The binder covers a patch on the phage portal protein of Dokdonia sinensis (the sequence here may be just one domain of it). On one side are strands bearing lysine and arginine, in the middle is a proline-containing loop, and on the other side is a helix with acidic, polar and hydrophobic side chains. The binder is an antibody Fv.

Target: MTGYDSNTYVYKIVDGAGGVPRLLQEIILNPKLSLYMDSKQRFKAKTRTGNPLKIGNVKFVAKTTTIEPTLVPIWFSNIGASDYVTPLPSERDEIIQIFNDCQAVVLKYRNLEDENFYVPEFVRFYNKECY

Starting design: VH: QVQLVQSGAEVKKPGSSVKVSCKASGYDFTRYDMHWVRQAPGQGLEWIGYIRLGADYTEYNQKFKDKATITADESTNTAYMELSSLRSEDTAVYYCARLTTKPNYWGQGTLVTVSS VL: DIQMTQSPSTLSASVGDRVTITCSASSSVYLFHWYQQKPGKAPKLLIYTIDRLASGVPARFSGSGSGTEFTLTISSLQPDDFATYYCHQRNIHSSTFGQGTKVEVK

The predicted pose of the binder on its target:
């Protein structure tokens, strides 16, 4: 998958106020739509030591205690070749809005349930079907 | 249950500043944007800006870009909006809101009164 | 910067009337919503994404439109529907509310 070597990290400038560089993991590299990830530690009550969750070749492990940190993906993207990235919205419908210029996206995703929406799969679909 | 609980009413003098808080509970605070909206007495709703907590990213209505500062403290699940250089026309009810569609949540509002 | 203009600003109506409120955007929008607000209360999401009813909203409310022109319809006005209604657009950079339409007792 892509430059899916999850060990590849780059500095990107977040579009908007300040132009602050951010170290992001490369998830999908494509001239049309590239996808980058950071993660944010969240605190949740957890009681398990489950199998690692894989996204590309990156593993995430949920840990057990009364309150434990969990890594949650934060998605960034760009269109075209740019030093700048934009954080993707948290809501599915807002993400789909950005890319509804492609009829294939509208047809596939207009009735897809939120629980079945996964950003890397969306980006791969867009690159494959909307170029 | 999702709740957004805002700080109490404030009375301020022109030229001063105010910081309104919005404590979130019942959901993963850092997964969603937090918006701020104001409503002057007898007037409509006016969007101020948002913070995208997962990305540490803010956007502002151009009108408020030099007036409002939106921040958050993830350790207390609390968003803040600070207004500087207050003027009488800043008298309004200020709302925090999670403007998601399934569902949509609003704080109870904080009245800020600016008078001499 | 998208401007949202509602019409009318005030509407006098009686229980049972069919009520229509329009909203015009200065450019094309997709994440378009309607809010209801009663005095002293926070706004309440009524219709999202043009025509989808929010949870708990009665079927007498409906939304329609596309591009730059949108309509909120109340098929048979009820006493609980006297309120101010706002249209709303959102994109990743901004959000804009219309100026509001007050629906009041005739």
């Amino acid at each position: 998958m892509t430059g899916y070597d999850s060990n590849t990290y780059v500095y990107k400038i977040v579009d908007g106020a300040g132009g602050v560089p951010r170290l992001l993991q490369e998830i999908i590299l494509n001239p049309k739509l590239s996808l980058y990830m950071d993660s944010k530690q969240r605190f949740k009550a957890k009681t398990r030591t489950g199998n690692p969750l894989k996204i590309g070749n990156v593993k995430f492990v949920a840990k057990t205690t009364t309150i434990e940190p969990t890594l949650v993906p934060i998605w960034f993207s760009n269109i075209g070749a740019s030093d700048y990235v934009t954080p993707l919205p948290s809501e599915r419908d807002e993400i789909i809005q950005i890319f509804n210029d492609c009829q294939a996206v509208v047809l596939k995703y207009r009735n897809l349930e939120d629980e079945n929406f996964y950003v890397p799969e969306f980006v791969r679909f867009y690159n494959k079907e909307c170029y | 249950q999702v709740q957004l609980v805002q700080s109490g009413a404030e009375v301020k003098k022109p030229g001063s500043s105010v910081k309104v808080s919005c404590k979130a509970s019942g959901y993963d605070f850092t997964r969603y944007d937090m918006h701020w909206v104001r409503q002057a007495p007898g007037q409509g709703l006016e969007w101020i800006g948002y913070i995208r907590l997962g990305a540490d990213y803010t956007e502002y209505n151009q009108k408020f870009k030099d007036k409002a500062t939106i921040t958050a403290d993830e350790s207390t699940n609390t968003a803040y909006m600070e207004l500087s250089s207050l003027r009488s026309e800043d008298t309004a009810v200020y709302y925090c809101a999670r403007l998601t569609t399934k569902p949509n949540y609003w704080g109870q509002g904080t009245l800020v009164t600016v008078s001499s | 910067d998208i401007q949202m203009t509602q019409s009318p600003s005030t509407l006098s109506a009686s229980v049972g009337d069919r009520v229509t409120i329009t909203c015009s955007a200065s450019s094309s929008v997709y994440l378009f919503h309607w809010y209801q607000q009663k005095p002293g209360k926070a706004p309440k999401l009524l219709i999202y994404t043009i025509d989808r009813l929010a949870s708990g909203v009665p079927a007498r409310f409906s939304g329609s439109g596309s591009g730059t022109e949108f309509t909120l319809t109340i098929s048979s006005l009820q006493p609980d529907d006297f309120a101010t209604y706002y249209c709303h657009q959102r994109n990743i950079h901004s959000s804009t509310f219309g100026q509001g339409t007050k629906v009041e007792v005739k």

Numbering is sequential along each chain, rather than by an antibody scheme. Binder residues are marked heavy or light, and all others are the target's. Nothing here is measured: structures and outcomes alike are computed predictions. Each round mutates the parent, meaning the best design so far.

## Round 1: light 29 and 31

Isoleucine goes in place of both light Val29 and light Leu31, in CDR-L1. The valine has no steady contact, while the leucine rests against Glu94 and Gln97 on the helix. Do these mutations cost any binding?

Prediction: No, they gain binding, and the variant becomes the parent.

Light Ile29 still makes no steady contact, but light Ile31 lies against Glu94 and Ile98. Heavy Lys102 gains a salt bridge to Asp93 and light His33 a hydrogen bond to Glu94, while hydrogen bonds to Pro87 and Ser90 are lost. A better fit along the helix is plausible, though neither mutation can be credited alone.

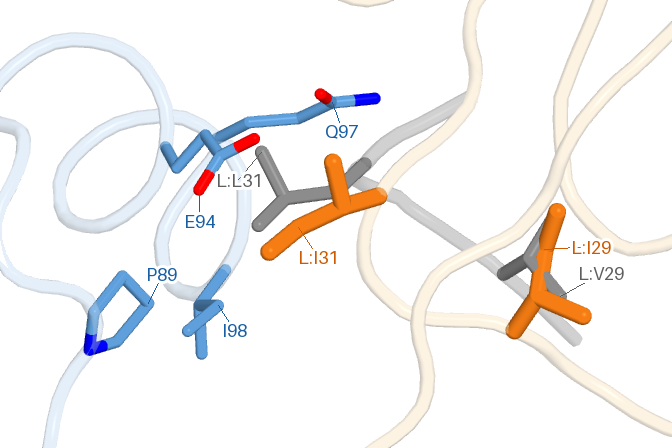
Isoleucine at light 29 and 31 near Pro89, Glu94, Gln97 and Ile98, with the old binder laid onto the new pose, old side chains gray, new ones orange and target residues blue. Only one of the repeated predictions is pictured each time, with dashes for its possible hydrogen bonds; some don't hold up in repeat predictions, and the text doesn't count them.

## Round 2: heavy 56

Heavy Asp56, in CDR-H2, forms a salt bridge with Lys40. Might asparagine in its place make this a weaker binder?

Prediction: Yes, a weaker binder. The parent stays.

The asparagine finds no steady partner. Since it nearly matches aspartate in shape, the missing negative charge is the likely cause.

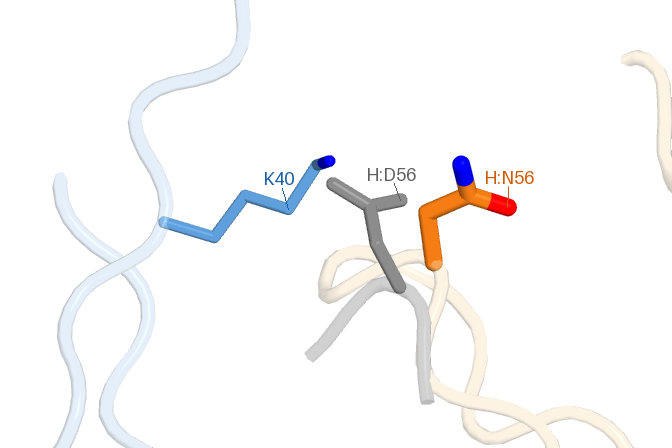
Asparagine in place of heavy Asp56 near Lys40, with the old binder laid onto the new pose.

## Round 3: heavy 53 and light 49

This variant has arginine in place of heavy Leu53, which grazes Arg42, and serine in place of light Thr49, which sits against Asp93 and Gln97. In which direction, if any, does binding move?

Prediction: No clear change in either direction, so the parent is kept.

The arginine makes no steady contact, and the serine hydrogen-bonds to Gln97. Light Ile31 also picks up Gln97, but heavy Asp56 loses its bridge to Lys40. The gains and losses may simply cancel.

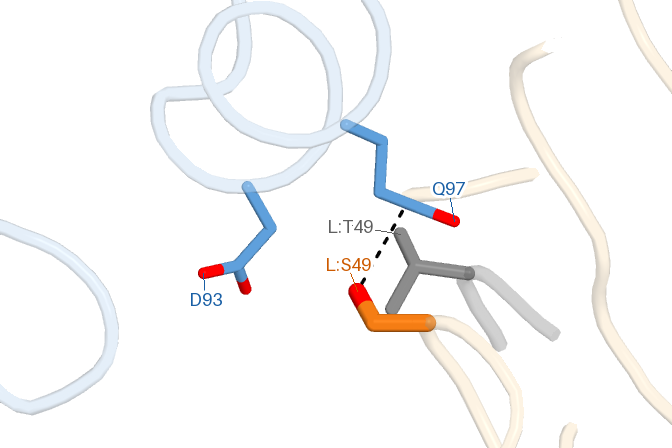
Serine in place of light Thr49, with Asp93 and Gln97.

## Round 4: light 31 and 93

Light Ile31 touches Glu94 and Ile98. Light His93, in CDR-L3, hydrogen-bonds to Asp15 and leans on it and Thr86. What is the net effect of aspartate in place of the isoleucine and arginine in place of the histidine?

Prediction: A large net loss in binding. Both mutations are dropped.

The complex cannot be modelled with confidence, so the new contacts are unknown. Aspartate would put a negative charge beside Glu94 and the nonpolar Ile98, and arginine may be too long for the histidine's site. Either or both could be responsible.

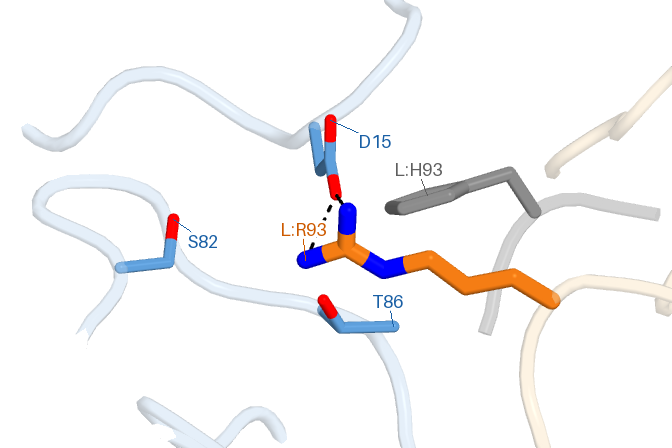
Arginine in place of light His93, with Asp15, Ser82 and Thr86.

## Round 5: heavy 57

Heavy Tyr57, in CDR-H2, lies against Val14 and Pro87 and hydrogen-bonds to the backbone of Asp15. Weaker or stronger: the binder with arginine in its place?

Prediction: Much weaker, and the parent stands.

No reliable pose emerges. An aromatic ring suits valine and proline surfaces, which a flexible, charged chain probably covers poorly. Nearby Arg22 may also repel it.

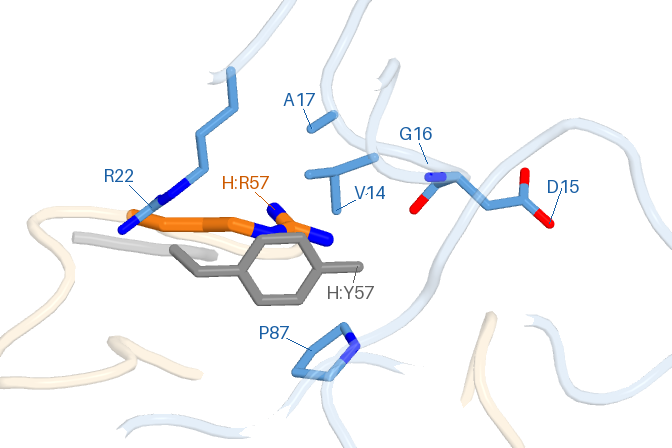
Arginine in place of heavy Tyr57, laid onto the parent's pose, with Val14, Asp15, Gly16, Ala17, Arg22 and Pro87.

## Round 6: light 50

Light Ile50, in CDR-L2, only brushes Gln97. Is aspartate in its place a good idea or a bad one for binding?

Prediction: A bad idea; binding drops sharply. The parent is unchanged.

The pose becomes uncertain, and losing so faint a contact hardly explains that. One possibility is that a negative charge is unwelcome facing a helix that already carries Asp93 and Glu94.

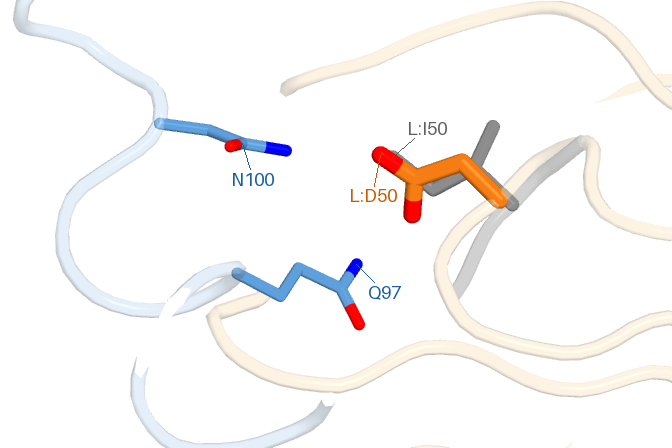
Aspartate in place of light Ile50, laid onto the parent's pose, with Gln97 and Asn100.

## Round 7: heavy 28 and 32

In CDR-H1, histidine goes in place of heavy Asp28, the salt-bridge partner of Lys44, and methionine in place of heavy Tyr32, which skims Ser90. Does this cost anything in binding?

Prediction: Yes, binding is lost, and neither mutation is kept.

There is no trustworthy structure to inspect. Histidine cannot offer Lys44 a negative charge, which may account for the loss, but removing the tyrosine ring could contribute too.

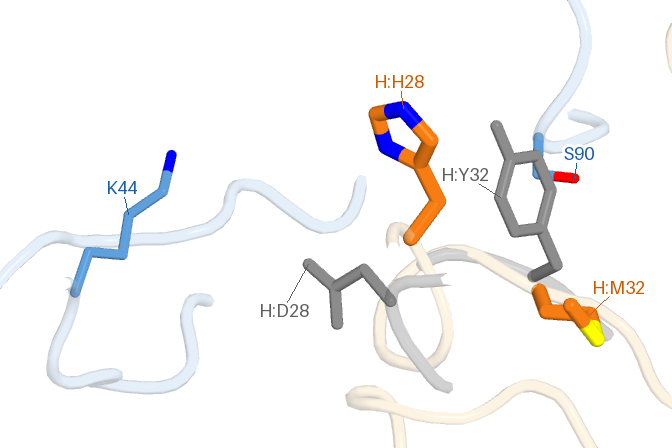
Histidine in place of heavy Asp28 and methionine in place of heavy Tyr32, with Lys44 and Ser90.

## Round 8: heavy 54

Heavy Gly54, in CDR-H2, sits at the fringe of Arg22, Lys40, Arg42 and Ile74. Would aspartate in its place weaken the binder?

Prediction: Not weaker; stronger, in fact. This is the new parent.

Heavy Asp54 meets Ile74 and makes a backbone hydrogen bond to Lys40. Heavy Asp28 gains a salt bridge to Arg42, heavy Arg31 bonds to the Pro73 backbone and heavy Tyr32 settles on Ser90, though heavy Thr30 no longer packs against Arg42. A small acid probably suits these basic surroundings, even without a salt bridge of its own in this pose.

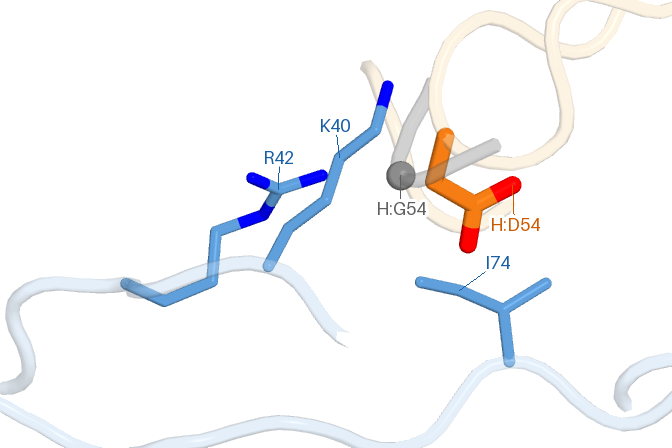
Aspartate in place of heavy Gly54, with Lys40, Arg42 and Ile74.

## Round 9: heavy 55 and 56

Heavy Ala55 nestles against Phe76 and Pro87 and makes a backbone hydrogen bond to Arg22, which heavy Asp56 now salt-bridges. With aspartate in place of the alanine and glycine in place of heavy Asp56, which way does binding go?

Prediction: Steeply downward. The parent is retained.

No dependable pose is found. The loop's net charge is unchanged, so placement seems to matter: the acid leaves a basic partner for a nonpolar spot. Glycine may also loosen the loop, and these effects cannot be separated.

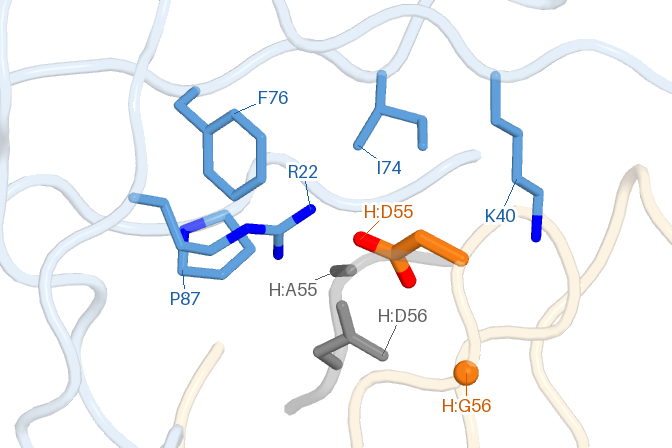
Aspartate in place of heavy Ala55 and glycine in place of heavy Asp56, with Arg22, Lys40, Ile74, Phe76 and Pro87.

## Round 10: heavy 55

What is the net effect of valine in place of heavy Ala55, the residue that contacts Arg22, Phe76 and Pro87?

Prediction: Essentially no net effect, so alanine stays.

Valine keeps the backbone bond to Arg22 and the contact with Phe76. Both it and heavy Tyr57 come off Pro87, and the tyrosine picks up Ala17. The site appears to accept a slightly larger nonpolar group by trading contacts.

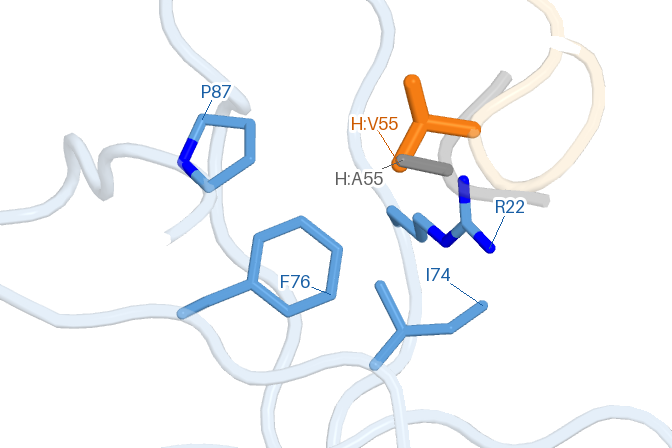
Valine in place of heavy Ala55, with Arg22, Ile74, Phe76 and Pro87.

## Round 11: light 30 and 90

Light Tyr30 rests on Ile79 and Ile98, and light Arg90, in CDR-L3, salt-bridges Glu94. Weaker or stronger: the binder with lysine in place of the tyrosine and leucine in place of the arginine?

Prediction: Weaker. The parent carries on.

The lysine only skirts Gln97, Ile98, Asn100 and Asp101, and the leucine scarcely reaches Glu94. Light Ile31 also loses Ile98. Uncovering the target's isoleucines is a plausible cause, but the paired mutations leave the leucine's share unknown.

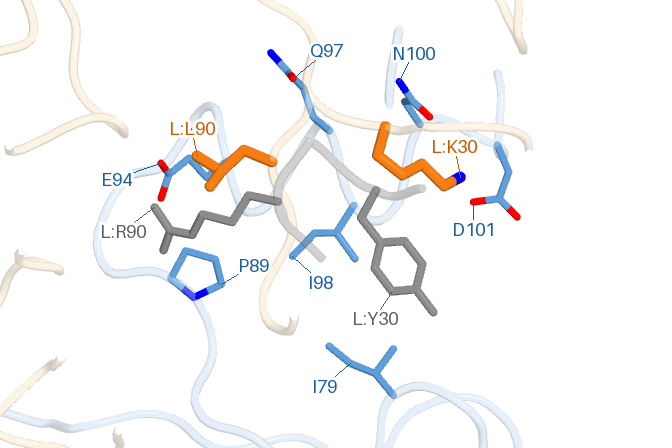
Lysine in place of light Tyr30 and leucine in place of light Arg90, with Ile79, Pro89, Glu94, Gln97, Ile98, Asn100 and Asp101.

## Round 12: heavy 54

Heavy Asp54 touches Ile74 and has a backbone hydrogen bond to Lys40. Tryptophan in its place: good or bad for binding?

Prediction: Bad; binding drops, and aspartate is kept.

The ring reaches Ile74 and Ser90, but the Lys40 bond disappears. So do heavy Arg31's bond to Pro73, heavy Arg52's bond to Leu88 and heavy Ala55's contact with Phe76. Some new packing appears elsewhere, yet it seems not to repay the lost charge and disturbed loop.

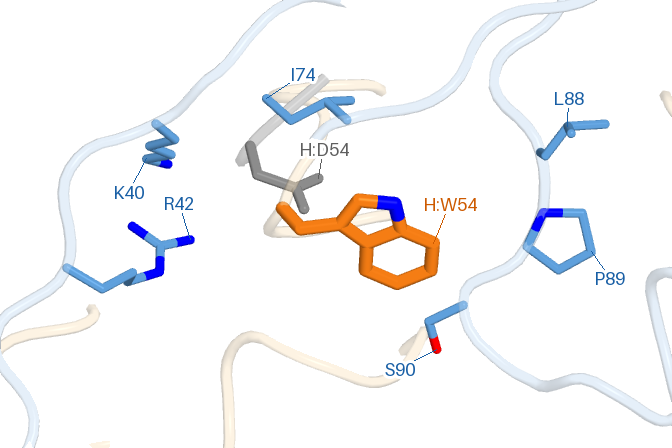
Tryptophan in place of heavy Asp54, with Lys40, Arg42, Ile74, Leu88, Pro89 and Ser90.

## Round 13: light 50

In the current parent, light Ile50 lies against Gln97. Does threonine in its place cost any binding?

Prediction: No cost; binding holds about level. Isoleucine remains.

Threonine hydrogen-bonds to Gln97 instead, and Arg42 swaps its salt-bridge partner from heavy Asp28 to heavy Glu74. A neutral polar group is evidently tolerated, which suggests that charge was the trouble in round 6.

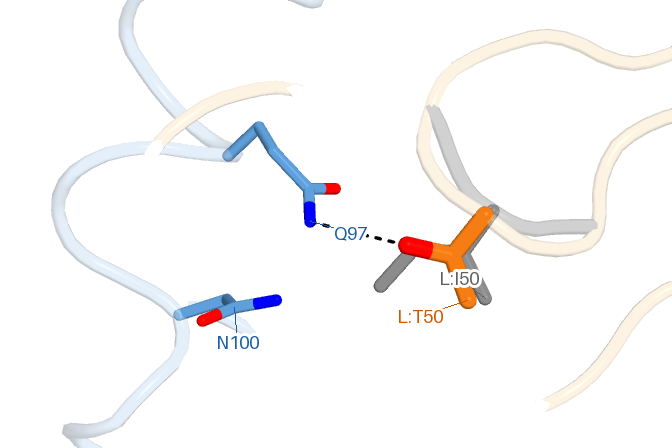
Threonine in place of light Ile50, with Gln97 and Asn100.

## Round 14: light 90

Light Arg90 forms a salt bridge with Glu94. Might valine in its place, with no other mutation, make a weaker binder?

Prediction: No, a stronger one, and it becomes the parent.

The valine only brushes Gln97, Ile98 and Asn100, but the pose shifts. Heavy Asp28 pairs with Lys44, heavy Arg31 moves from Val72 to Glu91, and the light chain now reaches Arg110 and Asn111. Valine's own contacts do not explain the gain; removing a long side chain may let the binder reseat. Leucine in round 11 also lacked the bridge, but it is larger and came with the loss of light Tyr30.

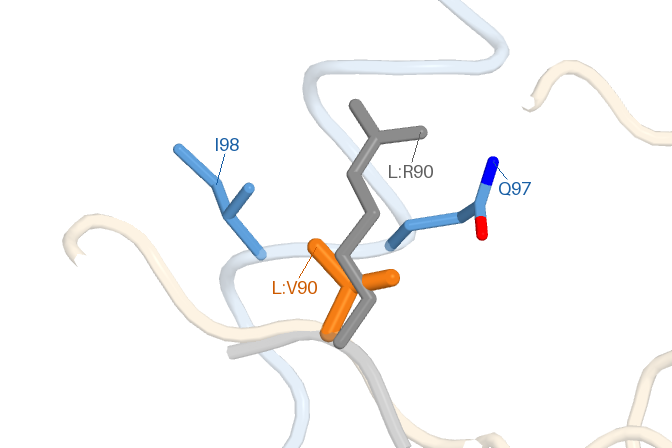
Valine in place of light Arg90 near Gln97 and Ile98, with the old binder laid onto the new pose.

## What the predictions favor

The best design carries light Ile29, light Ile31, light Val90 and heavy Asp54. It is predicted to bind far better than the starting design, with moderate confidence in the modelled interface.

Final design: VH: QVQLVQSGAEVKKPGSSVKVSCKASGYDFTRYDMHWVRQAPGQGLEWIGYIRLDADYTEYNQKFKDKATITADESTNTAYMELSSLRSEDTAVYYCARLTTKPNYWGQGTLVTVSS VL: DIQMTQSPSTLSASVGDRVTITCSASSSIYIFHWYQQKPGKAPKLLIYTIDRLASGVPARFSGSGSGTEFTLTISSLQPDDFATYYCHQVNIHSSTFGQGTKVEVK

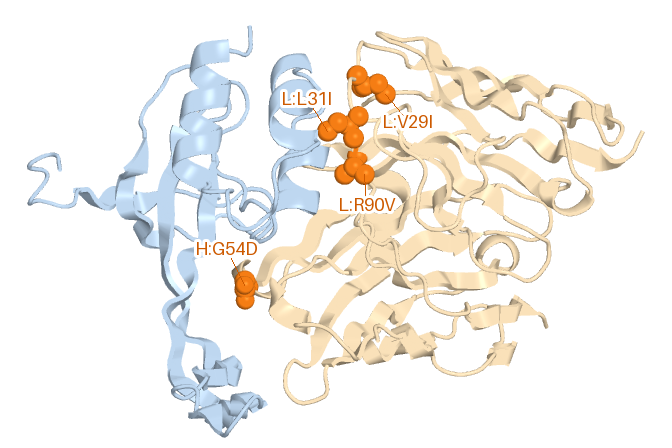
The whole final complex, with the target pale blue, the binder pale orange and side chains that differ from the start as orange spheres.

Against the basic strands, the predictions favor well-placed acids. In the final model heavy Asp28 pairs with Lys44, heavy Asp54 with Arg42, heavy Asp56 with Lys40, and the framework's heavy Glu74 with Lys40 and Arg42. Single mutations support the acids at heavy 54 and 56 most directly.

Around Pro87, they favor the aromatic heavy Tyr57 and a small nonpolar residue at heavy 55, with heavy Arg52 lying along the target's loop.

Along the helix, CDR-H3 hydrogen-bonds to Asp93 and Gln97, while the light chain's side suits mostly uncharged residues. Light Ile31 covers Ile96, Gln97, Asn100 and Val106, and light Tyr30 lies along Asp101 to Gln103, though neither is tested alone. Light 50 accepts isoleucine or threonine, and light 90 does better with compact valine than with arginine, despite giving up a salt bridge.

The predictions argue against tryptophan at heavy 54, arginine at heavy 57, aspartate at light 50 and neutralizing heavy 56. Less certainly, since the evidence comes from paired mutations, they discourage new charges at heavy 55 and light 30, 31 and 93, and replacing heavy Asp28 and heavy Tyr32.